The target was a nonstructural protein from unclassified Microviridae.

Target sequence (possibly one domain of the protein): MKTWNVRDQTDTTLATTLARTYKEIEATYKHVRTAATIEDAEFYIDMVFRKKAFANDIEMEQIRRRINNGEEE

Starting nanobody, numbered sequentially along the chain: QVQLVESGGGLVQAGGTLKLSCAASGSTSIPFYMAWYRQAPGKQRELVASIERSGSTSYADSVKGRFTISKDNAENTLYLRMNSLKPEDTAVYYCKAEYDDGPFNTDYWGQGTQVTVSS

Backbone model:
């Protein structure tokens, strides 16, 4: 699998990927709420954290692009 | 690319027993979550039983004490043993597997197997 790099994606791909990431965070959080044991919940909490970090990377690139577009105007 | 194939459905008398199987192929990894869902005619698909990566299980109230979910990681197969079947258990039963393919999760569904419980 090739390394996924936020800087190489189109604006459309960033937006759709972010939306998917948020849906997966919500789905993973449901697992946290229904986990029968602390160990299961911790597994899902770690997954949520990793997905939030990925979402943040996308959001920071979107912000960078918005700033650059404003500078060019 | 994962394929899930259910088997073991059929027609059974009320009070009877069935064992459903769901064989997964095409993956070298183990799913972090597997579950059985069912959908009766005119109803929404509902969660029946689930099993975590740890082996922890959970059941819908309507099937607790009658159904047992289990898995065999060596054979990549999920099972549902259904005892004391009732006509209201009549539905298409679907297998679901969730994989961590970071950065994304990938969910797979089987095609379903029909379970019909006659009175």
């Amino acid at each position: 699998m090739k390394t996924w790099n936020v800087r190489d994606q189109t604006d459309t791909t960033l937006a759709t990927t972010l939306a998917r990431t948020y849906k997966e965070i919500e789905a993973t959080y449901k697992h946290v709420r229904t986990a029968a044991t602390i160990e299961d919940a911790e597994f899902y909490i770690d997954m949520v954290f990793r997905k939030k970090a990925f979402a943040n990377d996308i959001e920071m690139e979107q912000i960078r692009r918005r700033i650059n577009n404003g500078e060019e105007e | 690319q994962v394929q899930l194939v259910e088997s073991g459905g059929g027609l059974v008398q009320a009070g009877g027993t069935l064992k459903l199987s769901c064989a997964a192929s095409g993956s070298t990894s183990i799913p972090f979550y597997m579950a059985w869902y069912r959908q009766a005619p005119g109803k929404q698909r509902e969660l029946v039983a689930s099993i975590e990566r740890s082996g922890s299980t959970s059941y819908a109230d309507s099937v607790k004490g009658r159904f047992t979910i289990s898995k065999d990681n060596a054979e990549n197969t999920l099972y549902l043993r259904m005892n004391s079947l009732k006509p209201e258990d009549t539905a298409v039963y679907y297998c679901k597997a969730e994989y961590d393919d970071g950065p994304f999760n990938t969910d797979y569904w089987g095609q379903g197997t029909q379970v019909t419980v006659s009175s």

All structures and binding effects described here came from computation rather than measurement.

The first candidate carried T28I in the binder's CDR1, where Thr28 had no steady contact with the target. With the swap in place, the binder was predicted to match the parent sequence. Ile28 found no partner either, so the extra hydrophobic surface presumably went unused. Thr28 stayed.

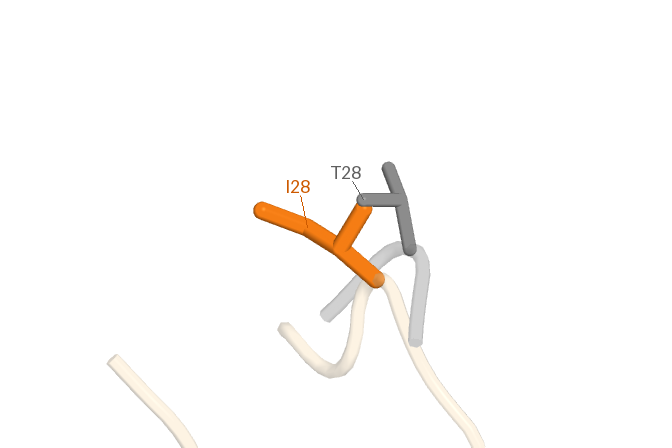
T28I, with no target residue near enough to draw; close-ups show the old side chain in gray, the new one in orange and target residues in blue. In every panel, a dashed line is a polar contact in that particular model; the description keeps to bonds found in a majority of the models.

F104W enlarged a CDR3 ring that lay against the target's Thr17, Arg20, Glu24 and Phe54. Predicted recognition of the target deteriorated. Trp104 kept those contacts and added a hydrogen bond to the target's Thr21, but the binder's Asn105 lost its backbone hydrogen bond to Arg20. The larger ring may have nudged the loop out of place, and the swap was dropped.

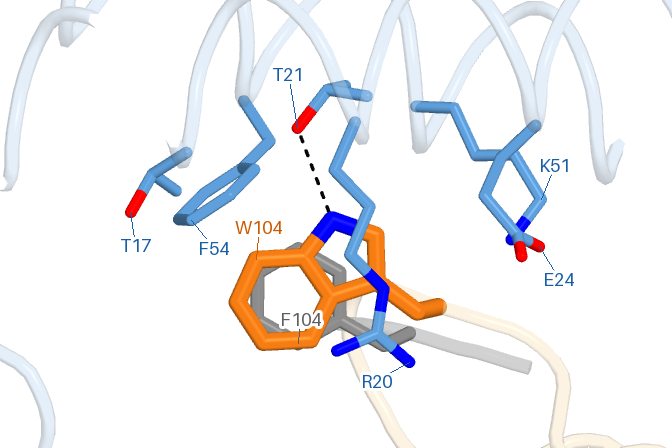
F104W among the target's Thr17, Arg20, Thr21, Glu24, Lys51 and Phe54.

F32R put a positive charge in CDR1, where Phe32 rested on the target's Phe43, Tyr44 and Met47. This variant's computed affinity sank far below that of the parent sequence. No reliable bound arrangement emerged. A charged group was probably a poor fit for this largely hydrophobic helix face, and Phe32 was retained.

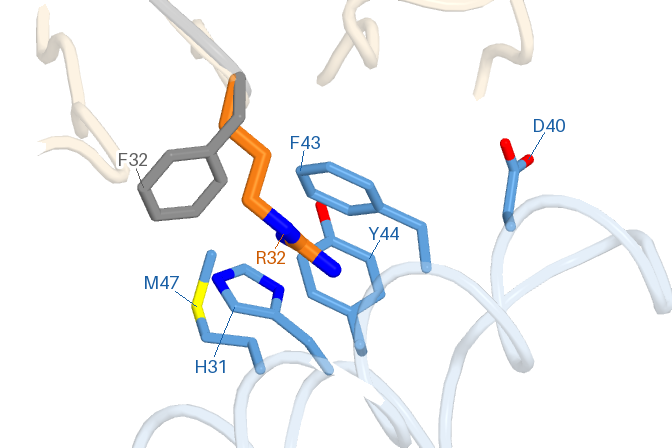
F32R laid onto the earlier design's pose, beside the target's His31, Asp40, Phe43, Tyr44 and Met47.

F32M replaced the same ring, which touched Phe43, Tyr44 and Met47, with a flexible nonpolar chain. Modelled affinity held. Met32 reached Phe43 and Met47 but not Tyr44, while the binder's Asn105 gained packing against the target's Glu24. Methionine could apparently mould itself to enough of the patch to stand in for the ring, but with no clear gain it was not adopted.

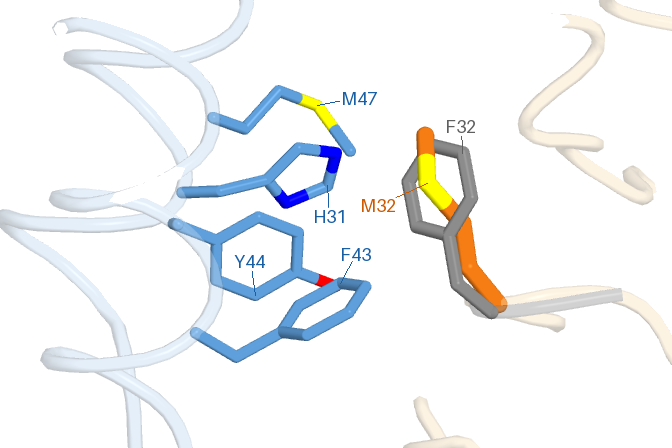
F32M with the target's His31, Phe43, Tyr44 and Met47.

The next candidate carried P31S, at a CDR1 proline that made no lasting contact with the target. It outperformed the parent sequence in predicted binding. Ser31 made no steady contact either, and the binder's Phe104 stopped packing against the target's Glu24, so the contacts did not explain the gain. Removing proline's backbone constraint may have let the loop settle better around neighbouring Phe32. This candidate became the parent sequence.

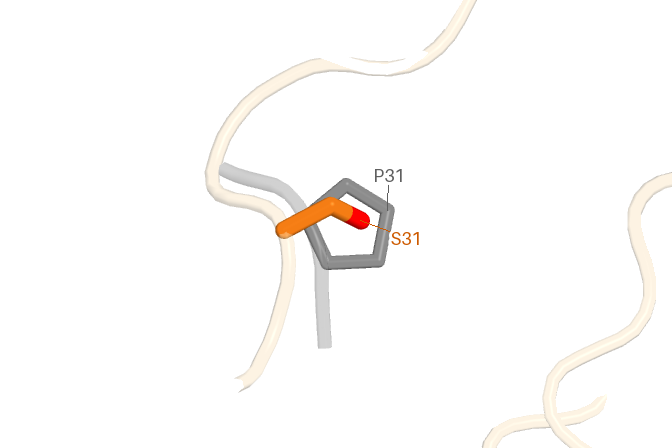
P31S, with no target residue close enough to be shown.

F32L put a branched aliphatic side chain in place of the binder's ring on Phe43, Tyr44 and Met47. With leucine there, the modelled binder appeared to fall far short of the parent sequence. It could not be placed on the target with confidence. Since methionine had been tolerated, hydrophobicity alone seemed insufficient, and leucine's short, forked shape may have fitted the surface badly. The swap was discarded.

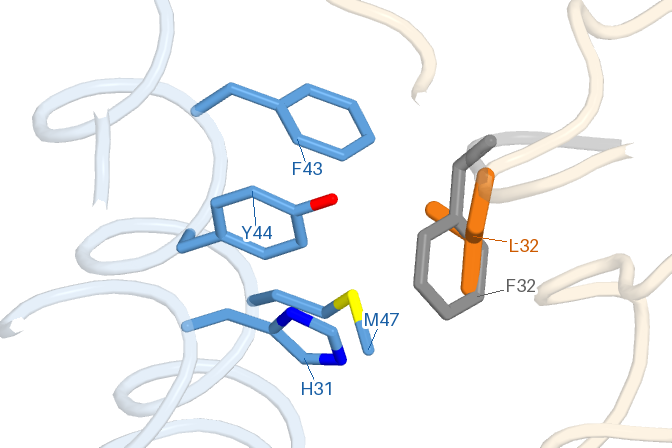
F32L next to the target's His31, Phe43, Tyr44 and Met47.

In CDR2, R53P replaced an arginine that leaned on the target's Phe43. Once the swap was made, predicted recognition improved. Pro53 packed against Asp40 and Tyr44 as well as Phe43, and the binder's Ser54 gained a backbone hydrogen bond to Asp40, although its Glu52 no longer packed on Tyr44. The compact ring probably suited the aromatic surface and held the turn in a shape that presented its backbone to Asp40. R53P joined P31S in the parent sequence.

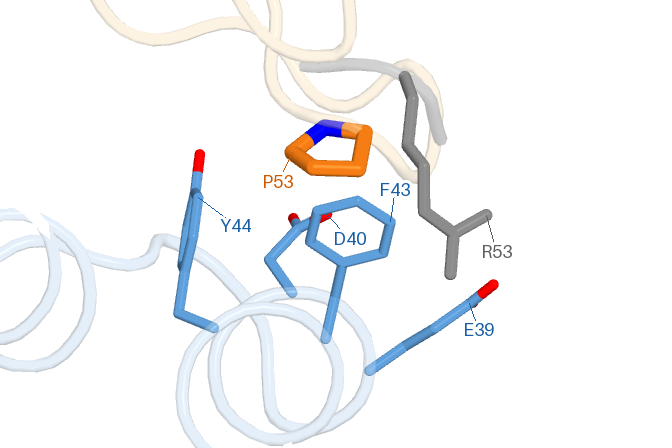
R53P with the target's Glu39, Asp40, Phe43 and Tyr44.

S56Q lengthened a CDR2 residue that by then only grazed the target's Ala36, Thr37 and Asp40. The variant's computed affinity stayed about level with that of the parent sequence. Gln56 settled against Thr37, in a target loop, while the binder's Pro53 lost its packing on Asp40. The two changes may have offset each other, and Ser56 was kept.

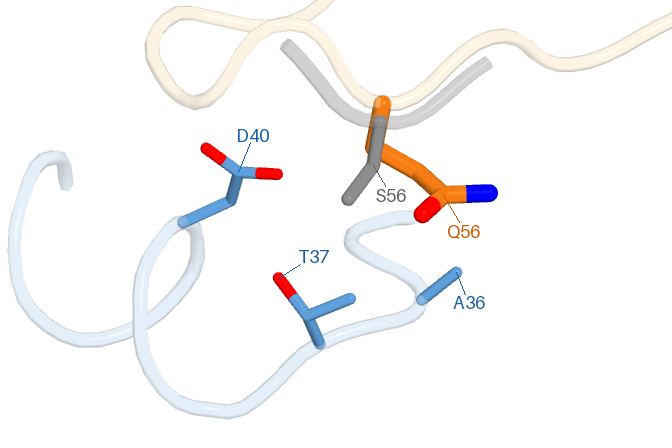
S56Q near the target's Ala36, Thr37 and Asp40.

F32Y added a hydroxyl to the binder's ring on Phe43, Tyr44 and Met47. Predicted affinity was essentially unchanged. Tyr32 kept the same partners and formed no new hydrogen bond, suggesting that the ring did the work and the hydroxyl was merely accommodated. The parent sequence kept phenylalanine.

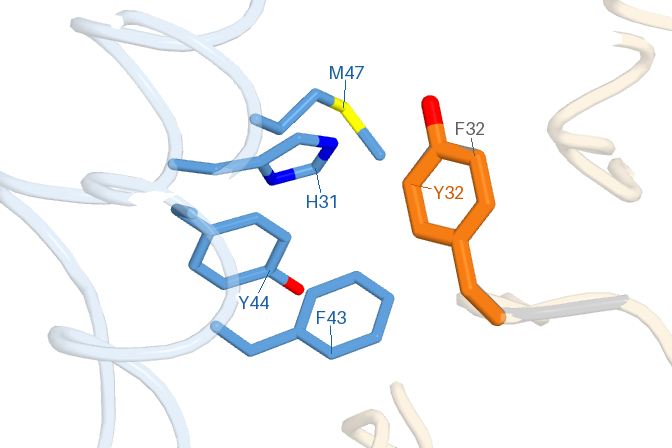
F32Y alongside the target's His31, Phe43, Tyr44 and Met47.

Another candidate carried F104E, placing an acid where the CDR3 ring now touched the target's Thr17, Arg20 and Phe54. It underperformed the parent sequence in predicted binding by a wide margin. The complex had no dependable pose. Although Arg20 offered an opposite charge, glutamate gave up the ring's broad nonpolar surface and may also have been repelled by the target's Glu24. It was not carried forward.

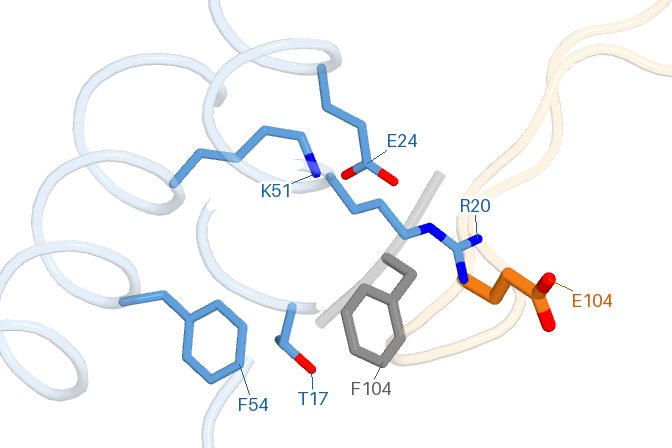
F104E superimposed on the earlier design's pose, with the target's Thr17, Arg20, Glu24, Lys51 and Phe54.

G102A added a methyl group to a CDR3 glycine that had no regular target partner. With alanine in place, the binder appeared in the model to equal the parent sequence. Ala102 only brushed the target's Arg50. The loop seemed able to accept the methyl but gained little from it, so Gly102 remained.

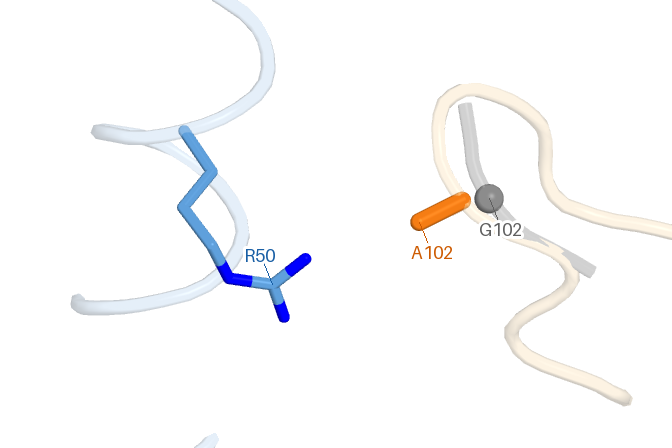
G102A beside the target's Arg50.

F32W put a larger, fused ring system in place of the binder's phenylalanine on Phe43, Tyr44 and Met47. Computed recognition deteriorated sharply. No convincing binding mode was found. Given that phenylalanine and tyrosine both fitted, the indole was probably too wide for the space, and the swap was set aside.

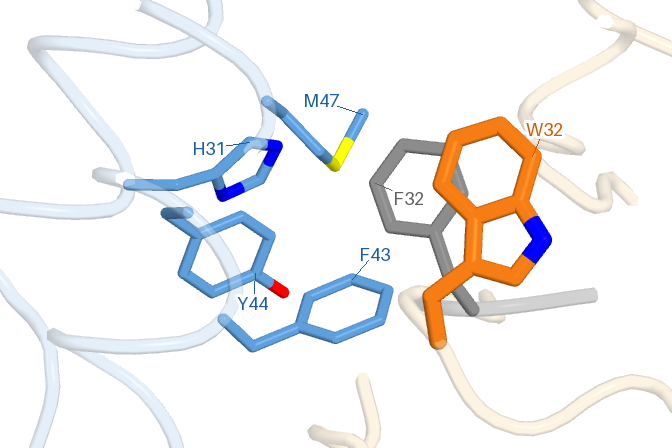
F32W with the target's His31, Phe43, Tyr44 and Met47.

Y33R changed the CDR1 tyrosine that lay against the target's His31. This variant's predicted affinity fell below that of the parent sequence. Arg33 still touched His31, but contacts shifted across the interface. The binder's Phe104 picked up Thr21 and Glu24, its Asn105 picked up Met47, and its Glu52 moved away from the like-charged Asp40. Against that, Pro53 lost its packing on Asp40 and Asn105 its backbone hydrogen bond to Arg20. The flat tyrosine ring may have seated the binder better than a flexible, charged chain could, and it was retained.

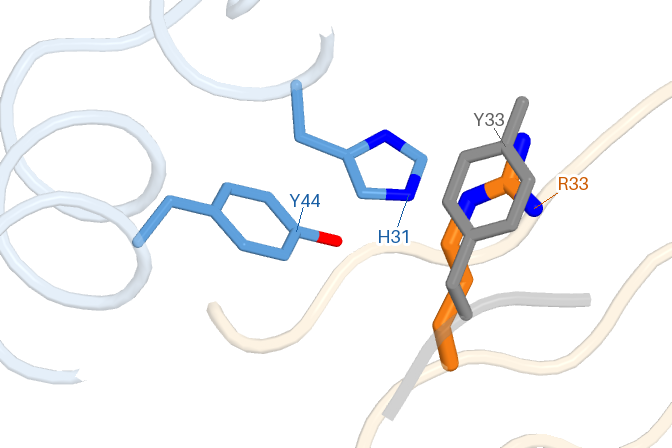
Y33R near the target's His31 and Tyr44.

D100K reversed the charge of a CDR3 aspartate that packed on the target's Met47 and formed a salt bridge with its Arg50. Modelled affinity held after the swap. Lys100 kept the Met47 contact without the salt bridge, and the binder's Glu98 gained packing against His31. The ion pair therefore seemed to contribute little, as is common when water competes for both charges. Asp100 stayed in the parent sequence.

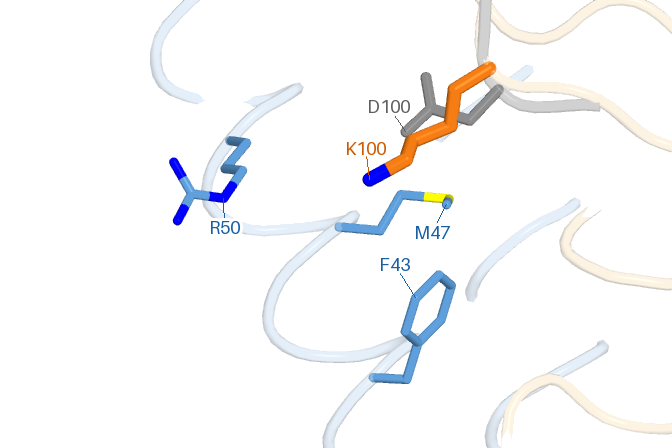
D100K with the target's Phe43, Met47 and Arg50.

The candidate with N105E altered a well-connected CDR3 residue. Asn105 made backbone hydrogen bonds to the target's Arg20 and Glu24, packed against Glu24 and hydrogen-bonded to Lys51. In predicted binding, the candidate came out far behind the parent sequence. Glu105 kept only a faint contact with Arg20, and the binder's Pro103 lost its backbone hydrogen bond to Lys51. A longer, negative side chain near Glu24 probably pushed the loop away and broke the network. The swap was rejected.

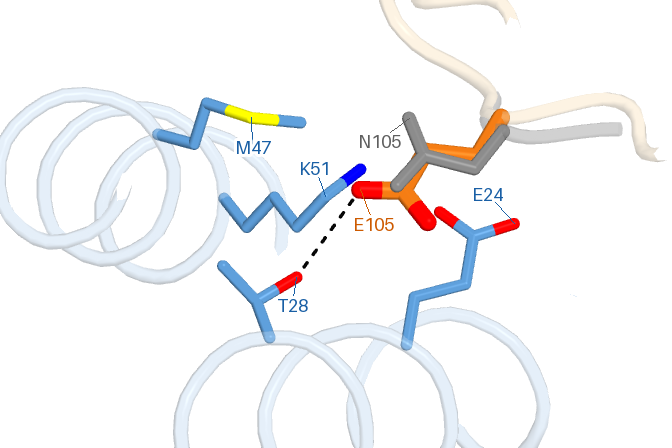
N105E among the target's Glu24, Thr28, Met47 and Lys51.

F104H put a smaller, more polar ring in place of the binder's phenylalanine on Thr17, Arg20 and Phe54. With histidine there, the binder was predicted to underperform the parent sequence. His104 held on to Arg20 but lost Thr17 and Phe54. Taken with tryptophan and glutamate, this suggested a site suited to a nonpolar ring of phenylalanine's size, and Phe104 was kept.

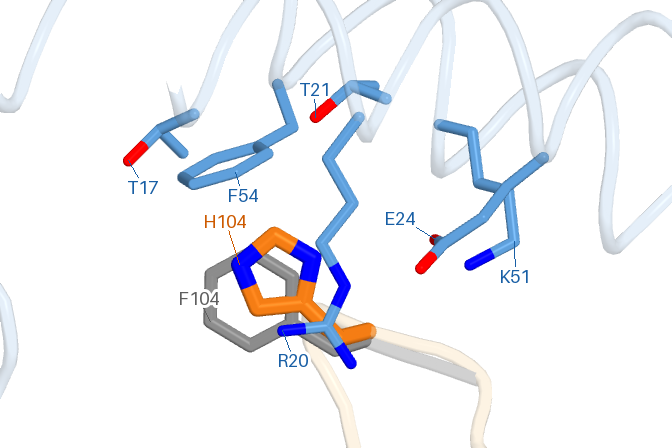
F104H with the target's Thr17, Arg20, Thr21, Glu24, Lys51 and Phe54.

E98T shortened and neutralized the CDR3 glutamate that hydrogen-bonded to the target's His31. Predicted recognition became much poorer. Thr98 made no steady target contact, and the binder also lost the packing of Tyr33 on His31, Pro53 on Asp40 and Phe104 on Phe54, with Phe104 gaining Thr21 and Glu24 instead. Threonine was probably too short to reach His31, and losing that anchor may have let the whole binder shift. Glu98 remained.

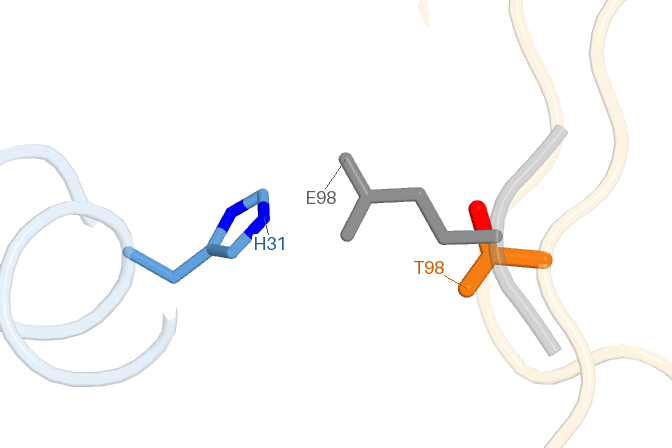
E98T beside the target's His31.

The best design overall carried P31S and R53P. It was predicted to bind far better than the starting nanobody, with a confidently modelled interface.

Final sequence: QVQLVESGGGLVQAGGTLKLSCAASGSTSISFYMAWYRQAPGKQRELVASIEPSGSTSYADSVKGRFTISKDNAENTLYLRMNSLKPEDTAVYYCKAEYDDGPFNTDYWGQGTQVTVSS

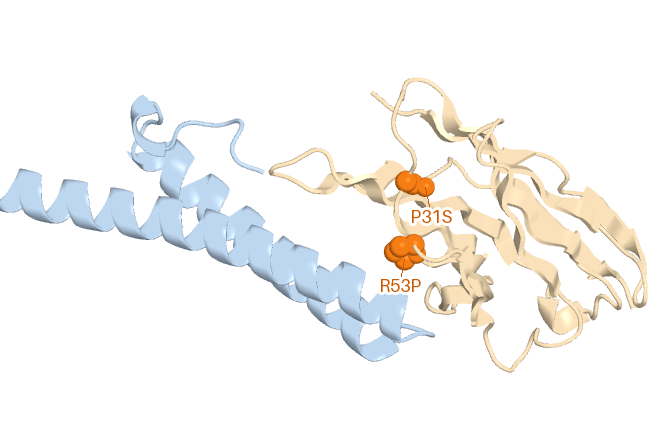
The final complex, with the target in pale blue, the binder in pale orange and the side chains that differ from the start as orange spheres.

Taken together, the predictions favored a binder that covered two patches on the target's helices with closely fitted side chains. The target's Phe43, Tyr44 and Met47 suited phenylalanine at binder position 32, with tyrosine or methionine about as good, but not leucine, tryptophan or arginine. The target's Thr17, Arg20 and Phe54 suited phenylalanine at 104 over tryptophan, histidine and especially glutamate. In the loops, the predictions favored serine over proline at 31, and proline over arginine at 53, where it packed on the target's Asp40, Phe43 and Tyr44.

Among polar contacts, they favored a glutamate at binder position 98 that reached the target's His31, with Tyr33 packed alongside, and a short, neutral asparagine at 105 bonding to the target's Arg20, Glu24 and Lys51. Threonine at 98, arginine at 33 and glutamate at 105 were the substitutions to avoid there. Binder positions 28, 56, 100 and 102 accepted the swaps tried with little predicted effect, even when that meant losing the salt bridge to the target's Arg50.